Scientist: What kind of surface does the binder cover on OmpR, the transcriptional regulatory protein from Pseudomonadota?

Colleague: A stretch of helices and loops with both nonpolar and charged side chains. All structures and changes in binding here come from computation, with no measurement to confirm them.

Scientist: The target sequence is: MITLGGSDYRTLQALVMHPHRPLSRDFLLDCAFGRHGAANDRAIDVCISRLRAHLDTRARPSPLIRTVRNEGYMLAADVVSVSV

The starting antibody Fv is: VH: EVQLQESGPSLVKPSQTLSLTCSVTGDSRHIILISWIRKFPGNKLEYMGYIFLDKIFNYHPSLKSRISITRDTSKNQYYLQLNSVTTEDTATYYCASHAGSVWGAGTTVTVSS VL: DIVLTQSPATLSVTPGDSVSLSCRASQSVNDYLHWYQQKSHESPRLLIKYTSESLSGIPSRFSGSGSGTDFTLSINSVETEDFGMYFCQQLNLFVGTFGGGTKLEIK

The predicted pose of the binder on its target:
């Protein structure tokens, strides 16, 4: 069983709610840490790195979370067509 | 094409647990995200919650204490449990894929003594 | 708690008319606002996602506009198959919220 920390969980929730839609680092920071948090863009990059370690397995044909240059991060799975 | 179909009891007594199944069929793979939505008498819709990869769950705050959404990937099925039901839980229950692109036909559940 | 208020509650029109349905949010939902159609005895059908994004298989007479708190679904030249319920839904937060709906009916 994989356990996610609070900020990682909230980051994944934001991505899951808006698949195939790039979400900015600022938006993800707000979701994960809130408006008054001390976190910066690096904090969200670390959250994404940890999420990729949990989600990108040999069983999947492609990464679920993609970096979209100059836009942020995106859940790139078609939730209807992904085999588990 | 992916198809979703809800099944379960049409009548449940107050204080009992409502249990529904969403079965995924068609020419596709397993769905990894399923939402549950219900429609009350009077045409009001409520987003109840979702499950993603059996690791991420999100529930409507008013239901959080009594709702559970789970899945069985070997059977390609998703489940809704709603504990301690009252007559106000009478509704048509739907499962849907992400962003509402595919919906089941719905199953009507009446909570009555 | 984000409340979506749809107006009017009922809209009576003649086929061929063009109409606009309103959805107002109690706080900004950015562009994370979706529109559904539901006819009697049918499941909801997604018409417009993310305020204005069209979908394959949805007639071009349906369009969406707005931002923040004020959103509009437009139906250009209503057809007889368009009568039914219309709902807006926000997904800006992790739990979505639906509006109360607008009934589009024949005059």
């Amino acid at each position: 069983m994989i356990t996610l920390g609070g900020s990682d969980y909230r980051t994944l929730q934001a991505l899951v709610m808006h698949p195939h839609r790039p979400l900015s680092r600022d938006f993800l920071l707000d979701c994960a840490f809130g408006r008054h948090g001390a976190a910066n863009d690096r904090a969200i990059d670390v959250c994404i790195s940890r999420l990729r370690a949990h989600l990108d397995t040999r069983a999947r044909p492609s990464p679920l979370i993609r970096t979209v240059r100059n836009e942020g991060y995106m859940l790139a799975a078609d939730v209807v067509s992904v085999s588990v | 094409e992916v198809q979703l179909q809800e099944s379960g009891p049409s009548l449940v007594k107050p204080s009992q647990t409502l249990s529904l199944t969403c079965s995924v069929t068609g020419d596709s793979r397993h769905i990894i995200l399923i939402s549950w939505i219900r429609k009350f008498p009077g045409n009001k819709l409520e987003y109840m919650g979702y499950i993603f990869l059996d690791k991420i769950f999100n529930y409507h705050p008013s239901l959080k204490s009594r709702i559970s959404i789970t899945r069985d990937t070997s059977k390609n099925q998703y489940y809704l449990q709603l504990n301690s039901v009252t007559t106000e839980d009478t509704a048509t229950y739907y499962c849907a894929s992400h962003a509402g692109s595919v919906w089941g036909a719905g199953t009507t559940v009446t909570v009555s003594s | 708690d984000i409340v979506l208020t749809q107006s009017p509650a009922t809209l009576s029109v003649t086929p061929g008319d063009s109409v606009s349905l309103s959805c107002r949010a109690s706080q900004s939902v950015n562009d994370y606002l979706h529109w559904y159609q539901q006819k009697s005895h049918e499941s909801p059908r997604l018409l417009i996602k993310y305020t204005s994004e069209s979908l394959s298989g949805i007639p071009s007479r349906f369009s969406g506009s707005g931002s923040g708190t004020d959103f509009t679904l437009s139906i250009n030249s209503v057809e007889t198959e368009d009568f039914g319920m219309y709902f807006c839904q926000q997904l800006n937060l992790f739990v979505g919220t639906f509006g109360g709906g607008t009934k589009l009916e024949i005059k």

Numbering runs sequentially along each chain, and each design builds on the best so far, the reference. What does heavy Y50M do?

Colleague: It ranks lower than the start, which stays the reference. Neither tyrosine nor methionine at this CDR-H2 position gives a reliable pose, so contacts cannot explain the drop.

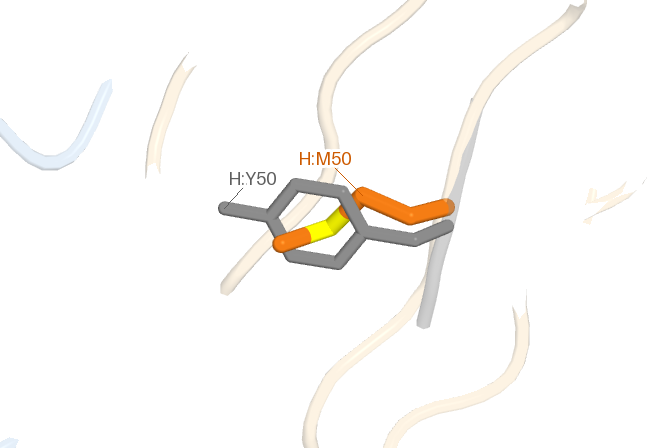
Heavy Y50M, with the old binder overlaid on the new pose and no target residue near enough to draw; close-ups show old side chains gray, new ones orange and target residues blue. Only one of the repeated predictions is pictured each time, with dashes for its possible hydrogen bonds; a bond that most other predictions lack is treated as absent in the text.

Scientist: And heavy H30R+F57T?

Colleague: Predicted affinity is higher, making this the reference. A credible pose emerges, with heavy R30 in CDR-H1 against target V80 and the backbone of heavy T57 in CDR-H2 hydrogen bonding to target Y9. Without a trustworthy earlier pose, the reason is unclear, and either mutation could be responsible.

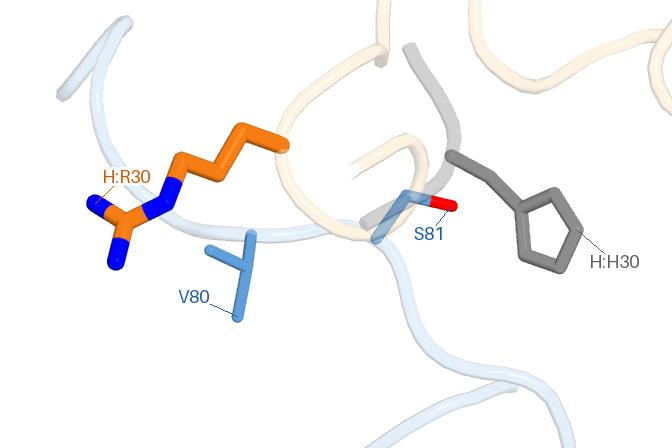
Heavy H30R near target V80 and S81, with the old binder overlaid on the new pose.

Scientist: What about heavy R29S?

Colleague: It ranks about level, so the reference stays. This CDR-H1 arginine only grazes target V82, and serine makes no lasting contact, so there seems little to lose. New contacts elsewhere, heavy H98 with target V16 and light F94 with target R10, bring no net gain.

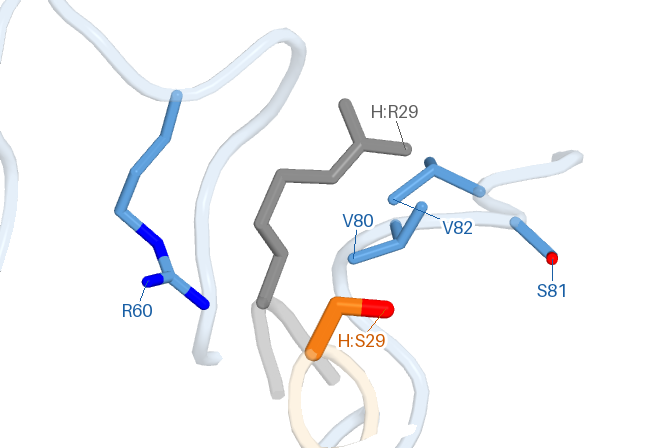
Heavy R29S with target R60, V80, S81 and V82.

Scientist: How does light N30R+F94Y fare?

Colleague: It is expected to be a stronger binder and becomes the reference. In CDR-L1, light N30 has no steady partner, whereas arginine lies against target F27 and forms a salt bridge with target D30. Light 94 in CDR-L3 just brushes target Q13 and M17 either way, and heavy F52 leaves target L55. The new charge pair is the likeliest explanation, though it is not isolated.

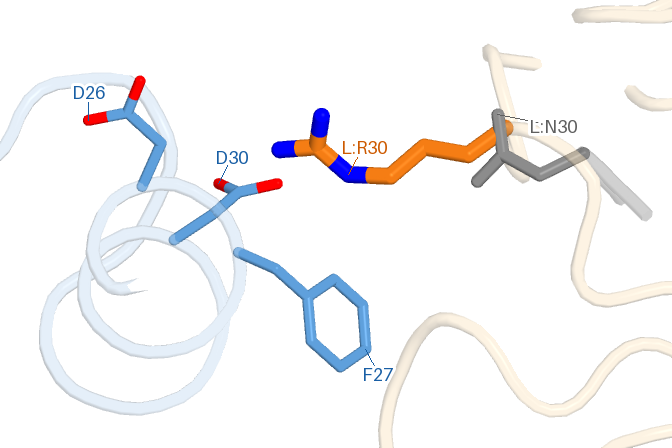
Light N30R with target D26, F27 and D30.

Scientist: What happens with heavy D54F plus light N92Y?

Colleague: This ranks higher, and both mutations carry forward. Heavy 54 in CDR-H2 goes from an unengaged aspartate to a ring against target V84. In CDR-L3, light N92 skims target F27, C31 and R35, while tyrosine rests on F27, D30 and R35 and hydrogen bonds to D30. Both rings plausibly bury more surface. The pose also shifts, bringing heavy K55 to target M1, the heavy T57 backbone to target Q13 and light R30 to target D26, so credit is hard to divide.

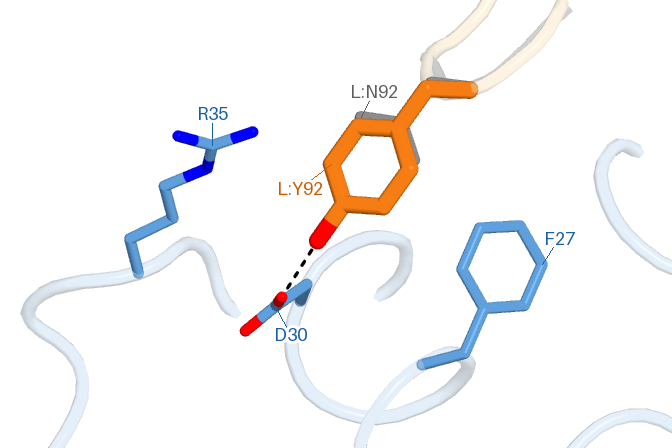
Light N92Y with target F27, D30 and R35.

Scientist: And light D31W+L91Q?

Colleague: Predicted affinity is lower, so both are dropped. Light D31 in CDR-L1 has a salt bridge with target R21, which tryptophan hardly reaches, and light Y32 loses R21 too. In CDR-L3, glutamine keeps the backbone hydrogen bond from light 91 to target H18 but gives up leucine's contact with target M17. Losing both charge pairing and nonpolar contact probably outweighs the mixed changes in the heavy chain.

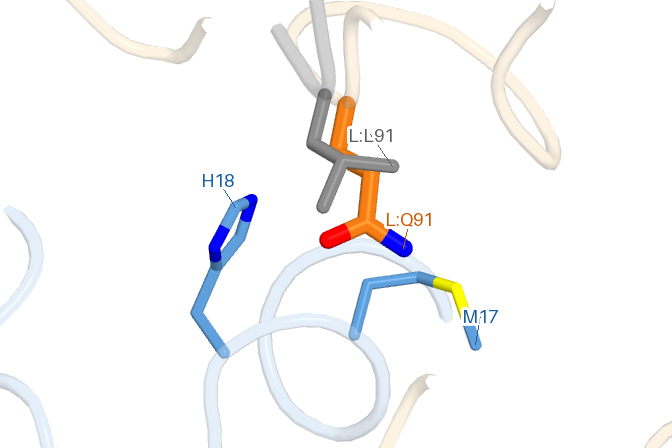
Light L91Q with target M17 and H18.

Scientist: What about heavy L53I plus light Y32F?

Colleague: The ranking hardly moves, and the reference holds. Heavy 53 in CDR-H2 trades a glancing touch on target V82 for packing against V79. Light F32 sits against target H18, R21, L23 and F27 just as tyrosine does, suggesting that the ring matters more than the hydroxyl.

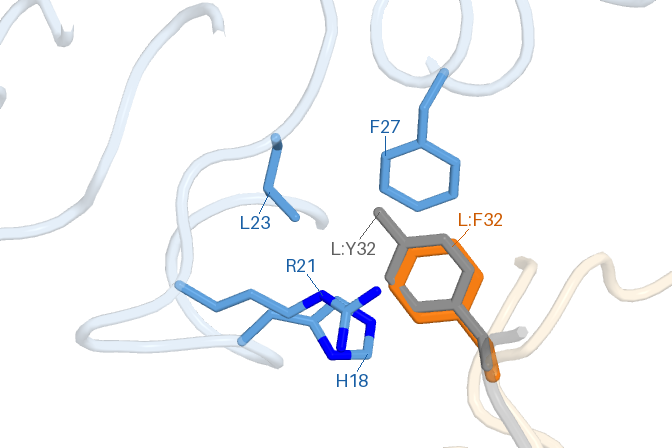
Light Y32F with target H18, R21, L23 and F27.

Scientist: How does heavy L33W+T57F compare?

Colleague: Predicted affinity is essentially unchanged, so neither is kept. Heavy 33 in CDR-H1 swaps one nonpolar partner for another, target V16 for M17. Heavy 57, restored to phenylalanine, loses its hydrogen bond to target Q13 but keeps the one to Y9. That bond uses the backbone, which may explain why either side chain serves.

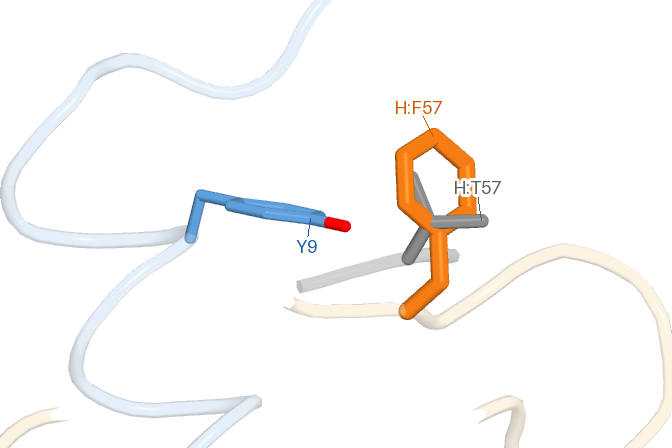
Heavy T57F with target Y9.

Scientist: And heavy F52W plus light L91I?

Colleague: It ranks alongside the reference, which stays. The larger ring at heavy 52 in CDR-H2 meets the same target residues, V16 and L75. Light I91 preserves the M17 contact and the bond to H18, and now leans on H18 too. Heavy Y50 gains a hydrogen bond to the target Q13 backbone while light L93 leaves target C31, so the changes may cancel.

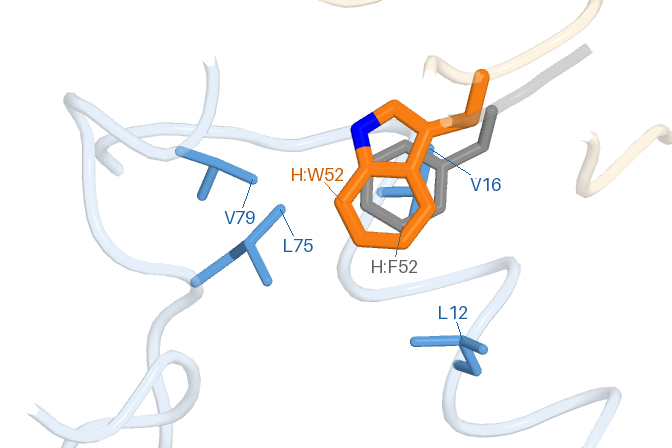
Heavy F52W with target L12, V16, L75 and V79.

Scientist: What does heavy R29S do on the present reference?

Colleague: It is expected to bind about equally well and is not adopted. Arginine brushes target V79 and V80, and serine brushes V80 and S83, as fits a position at the rim.

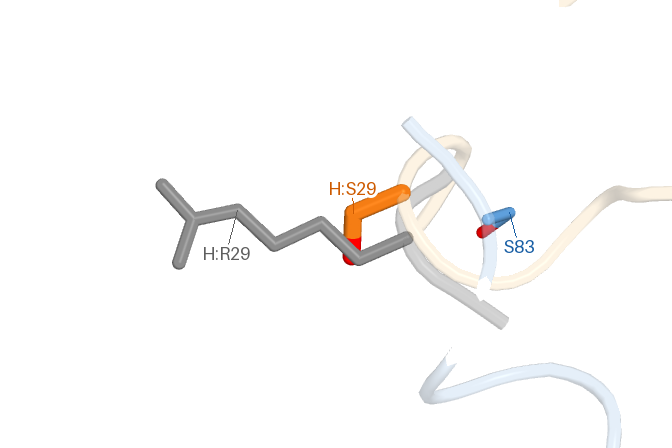
Heavy R29S with target S83.

Scientist: What about heavy I32E plus light S28G?

Colleague: The ranking is similar, leaving the reference in place. Heavy I32 in CDR-H1 lies against target V79, while glutamate only skims H20, A77 and V79, at no evident cost. Light 28 in CDR-L1 bonds to target R35 through its backbone, which glycine can do too.

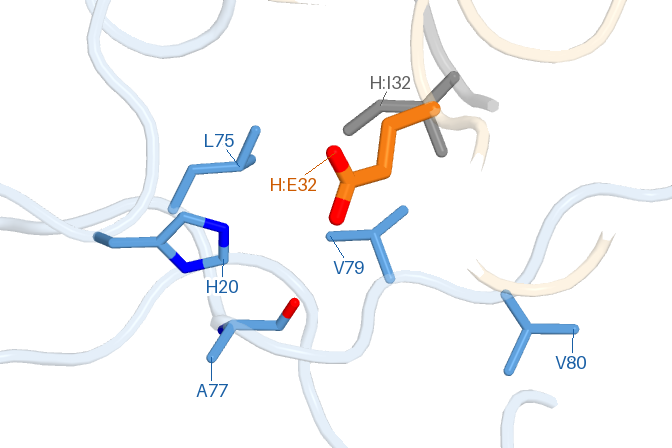
Heavy I32E with target H20, L75, A77, V79 and V80.

Scientist: And heavy F52D?

Colleague: Predicted affinity is higher, and this becomes the reference. Aspartate keeps target V16 but loses L75. Meanwhile heavy F54 gains target L12 and V16, and heavy I32 gains V16. Contacts lapse between heavy K55 and target M1, heavy I56 and L12, and heavy T57 and Q13. Aspartate is an odd partner for valine, so I infer that its smaller size lets its neighbors settle onto the nonpolar patch, room that neither phenylalanine nor tryptophan would leave.

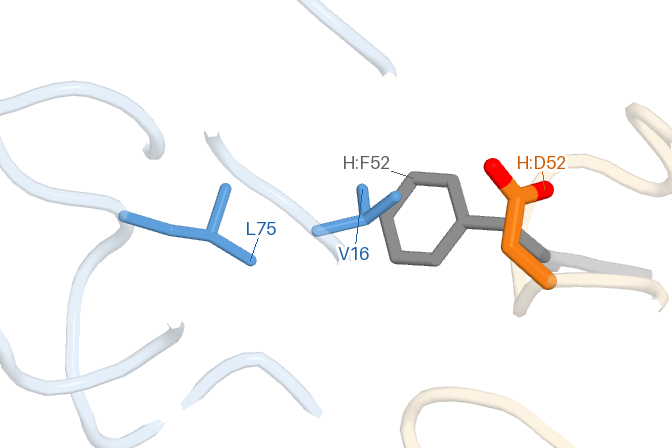
Heavy F52D with target V16 and L75.

Scientist: How does light Y50R+L91I fare?

Colleague: It is expected to be a far weaker binder and is discarded. Light Y50 in CDR-L2 lies against target H18 and R21 and hydrogen bonds to H18. Arginine loses H18 and puts a positive charge beside R21. The light D31 salt bridge goes, light Y32 leaves target R21 and L23, and light I91 keeps H18 but misses M17. Since L91I is tolerated in another pairing, repulsion from light R50 is the likelier cause.

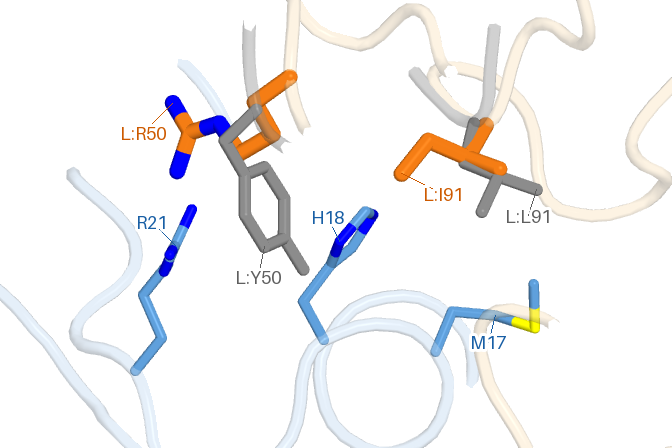
Light Y50R+L91I with target M17, H18 and R21.

Scientist: And light R30K+Y50H?

Colleague: This ranks lower, so the reference stands. Lysine retains the salt bridge to target D30 but loses D26. Histidine touches and hydrogen bonds to target R21 but lets go of H18, and the salt bridge from light E53 to R21 disappears. Either mutation could hurt, though both replacements of light Y50 lose H18 and disturb a charge pair with R21.

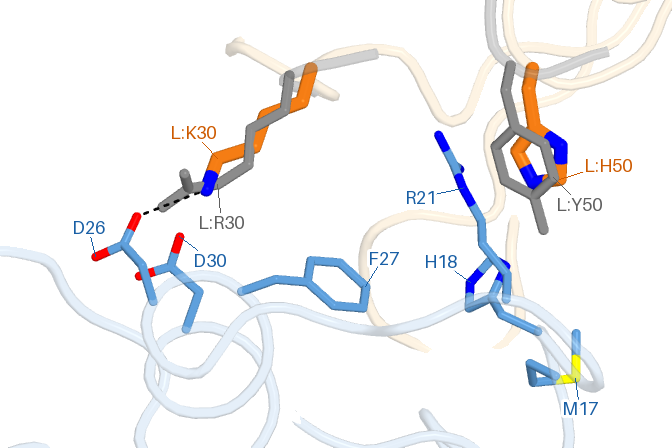
Light R30K+Y50H with target M17, H18, R21, D26, F27 and D30.

Scientist: What about heavy H98T plus light L91T?

Colleague: Predicted affinity stays about the same, and neither is kept. In CDR-H3, threonine meets target P19 as histidine does. Light T91 preserves the M17 contact and the backbone bond to H18, and light R30 regains target F27. A smaller side chain apparently suffices at both positions.

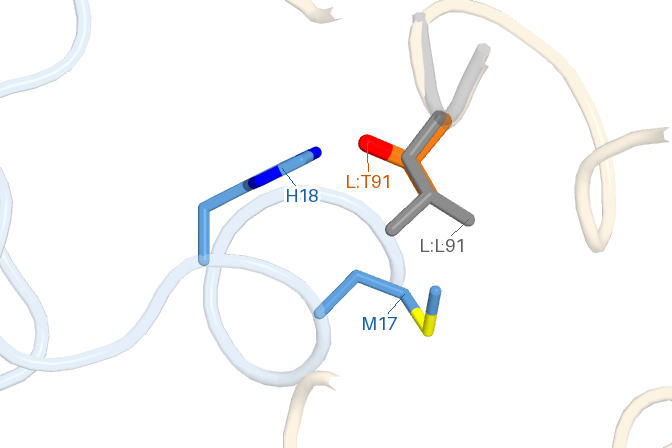
Light L91T with target M17 and H18.

Scientist: Which design is best overall?

Colleague: The one with heavy H30R+F52D+D54F+F57T and light N30R+N92Y+F94Y. It ranks far higher than the start, and its predicted interface is moderately confident.

Its sequence is: VH: EVQLQESGPSLVKPSQTLSLTCSVTGDSRRIILISWIRKFPGNKLEYMGYIDLFKITNYHPSLKSRISITRDTSKNQYYLQLNSVTTEDTATYYCASHAGSVWGAGTTVTVSS VL: DIVLTQSPATLSVTPGDSVSLSCRASQSVRDYLHWYQQKSHESPRLLIKYTSESLSGIPSRFSGSGSGTDFTLSINSVETEDFGMYFCQQLYLYVGTFGGGTKLEIK

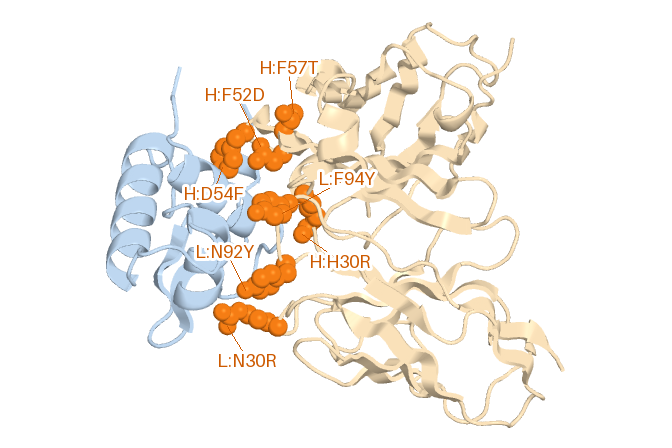
The final complex, target pale blue and binder pale orange, with side chains that differ from the start as orange spheres.

Scientist: So what does this target want from a binder?

Colleague: The predictions favor a hydrophobic ring at heavy 54, against target L12, V16, L55, L64 and V82, with a small neighbor such as aspartate at heavy 52. On the light chain, they favor R30 and Y92 around target D30 and F27. Target R21 is best served by the acidic light D31 and E53, together with light Y50 and an aromatic ring at light 32. Light 91 seems to need a side chain that reaches target M17, whereas heavy 57 and light 28 work through their backbones and heavy 29 is permissive. Many of these preferences rest on paired mutations, so they are inferences. Above all, the predictions argue against placing a positive charge beside target R21 or breaking its salt bridges.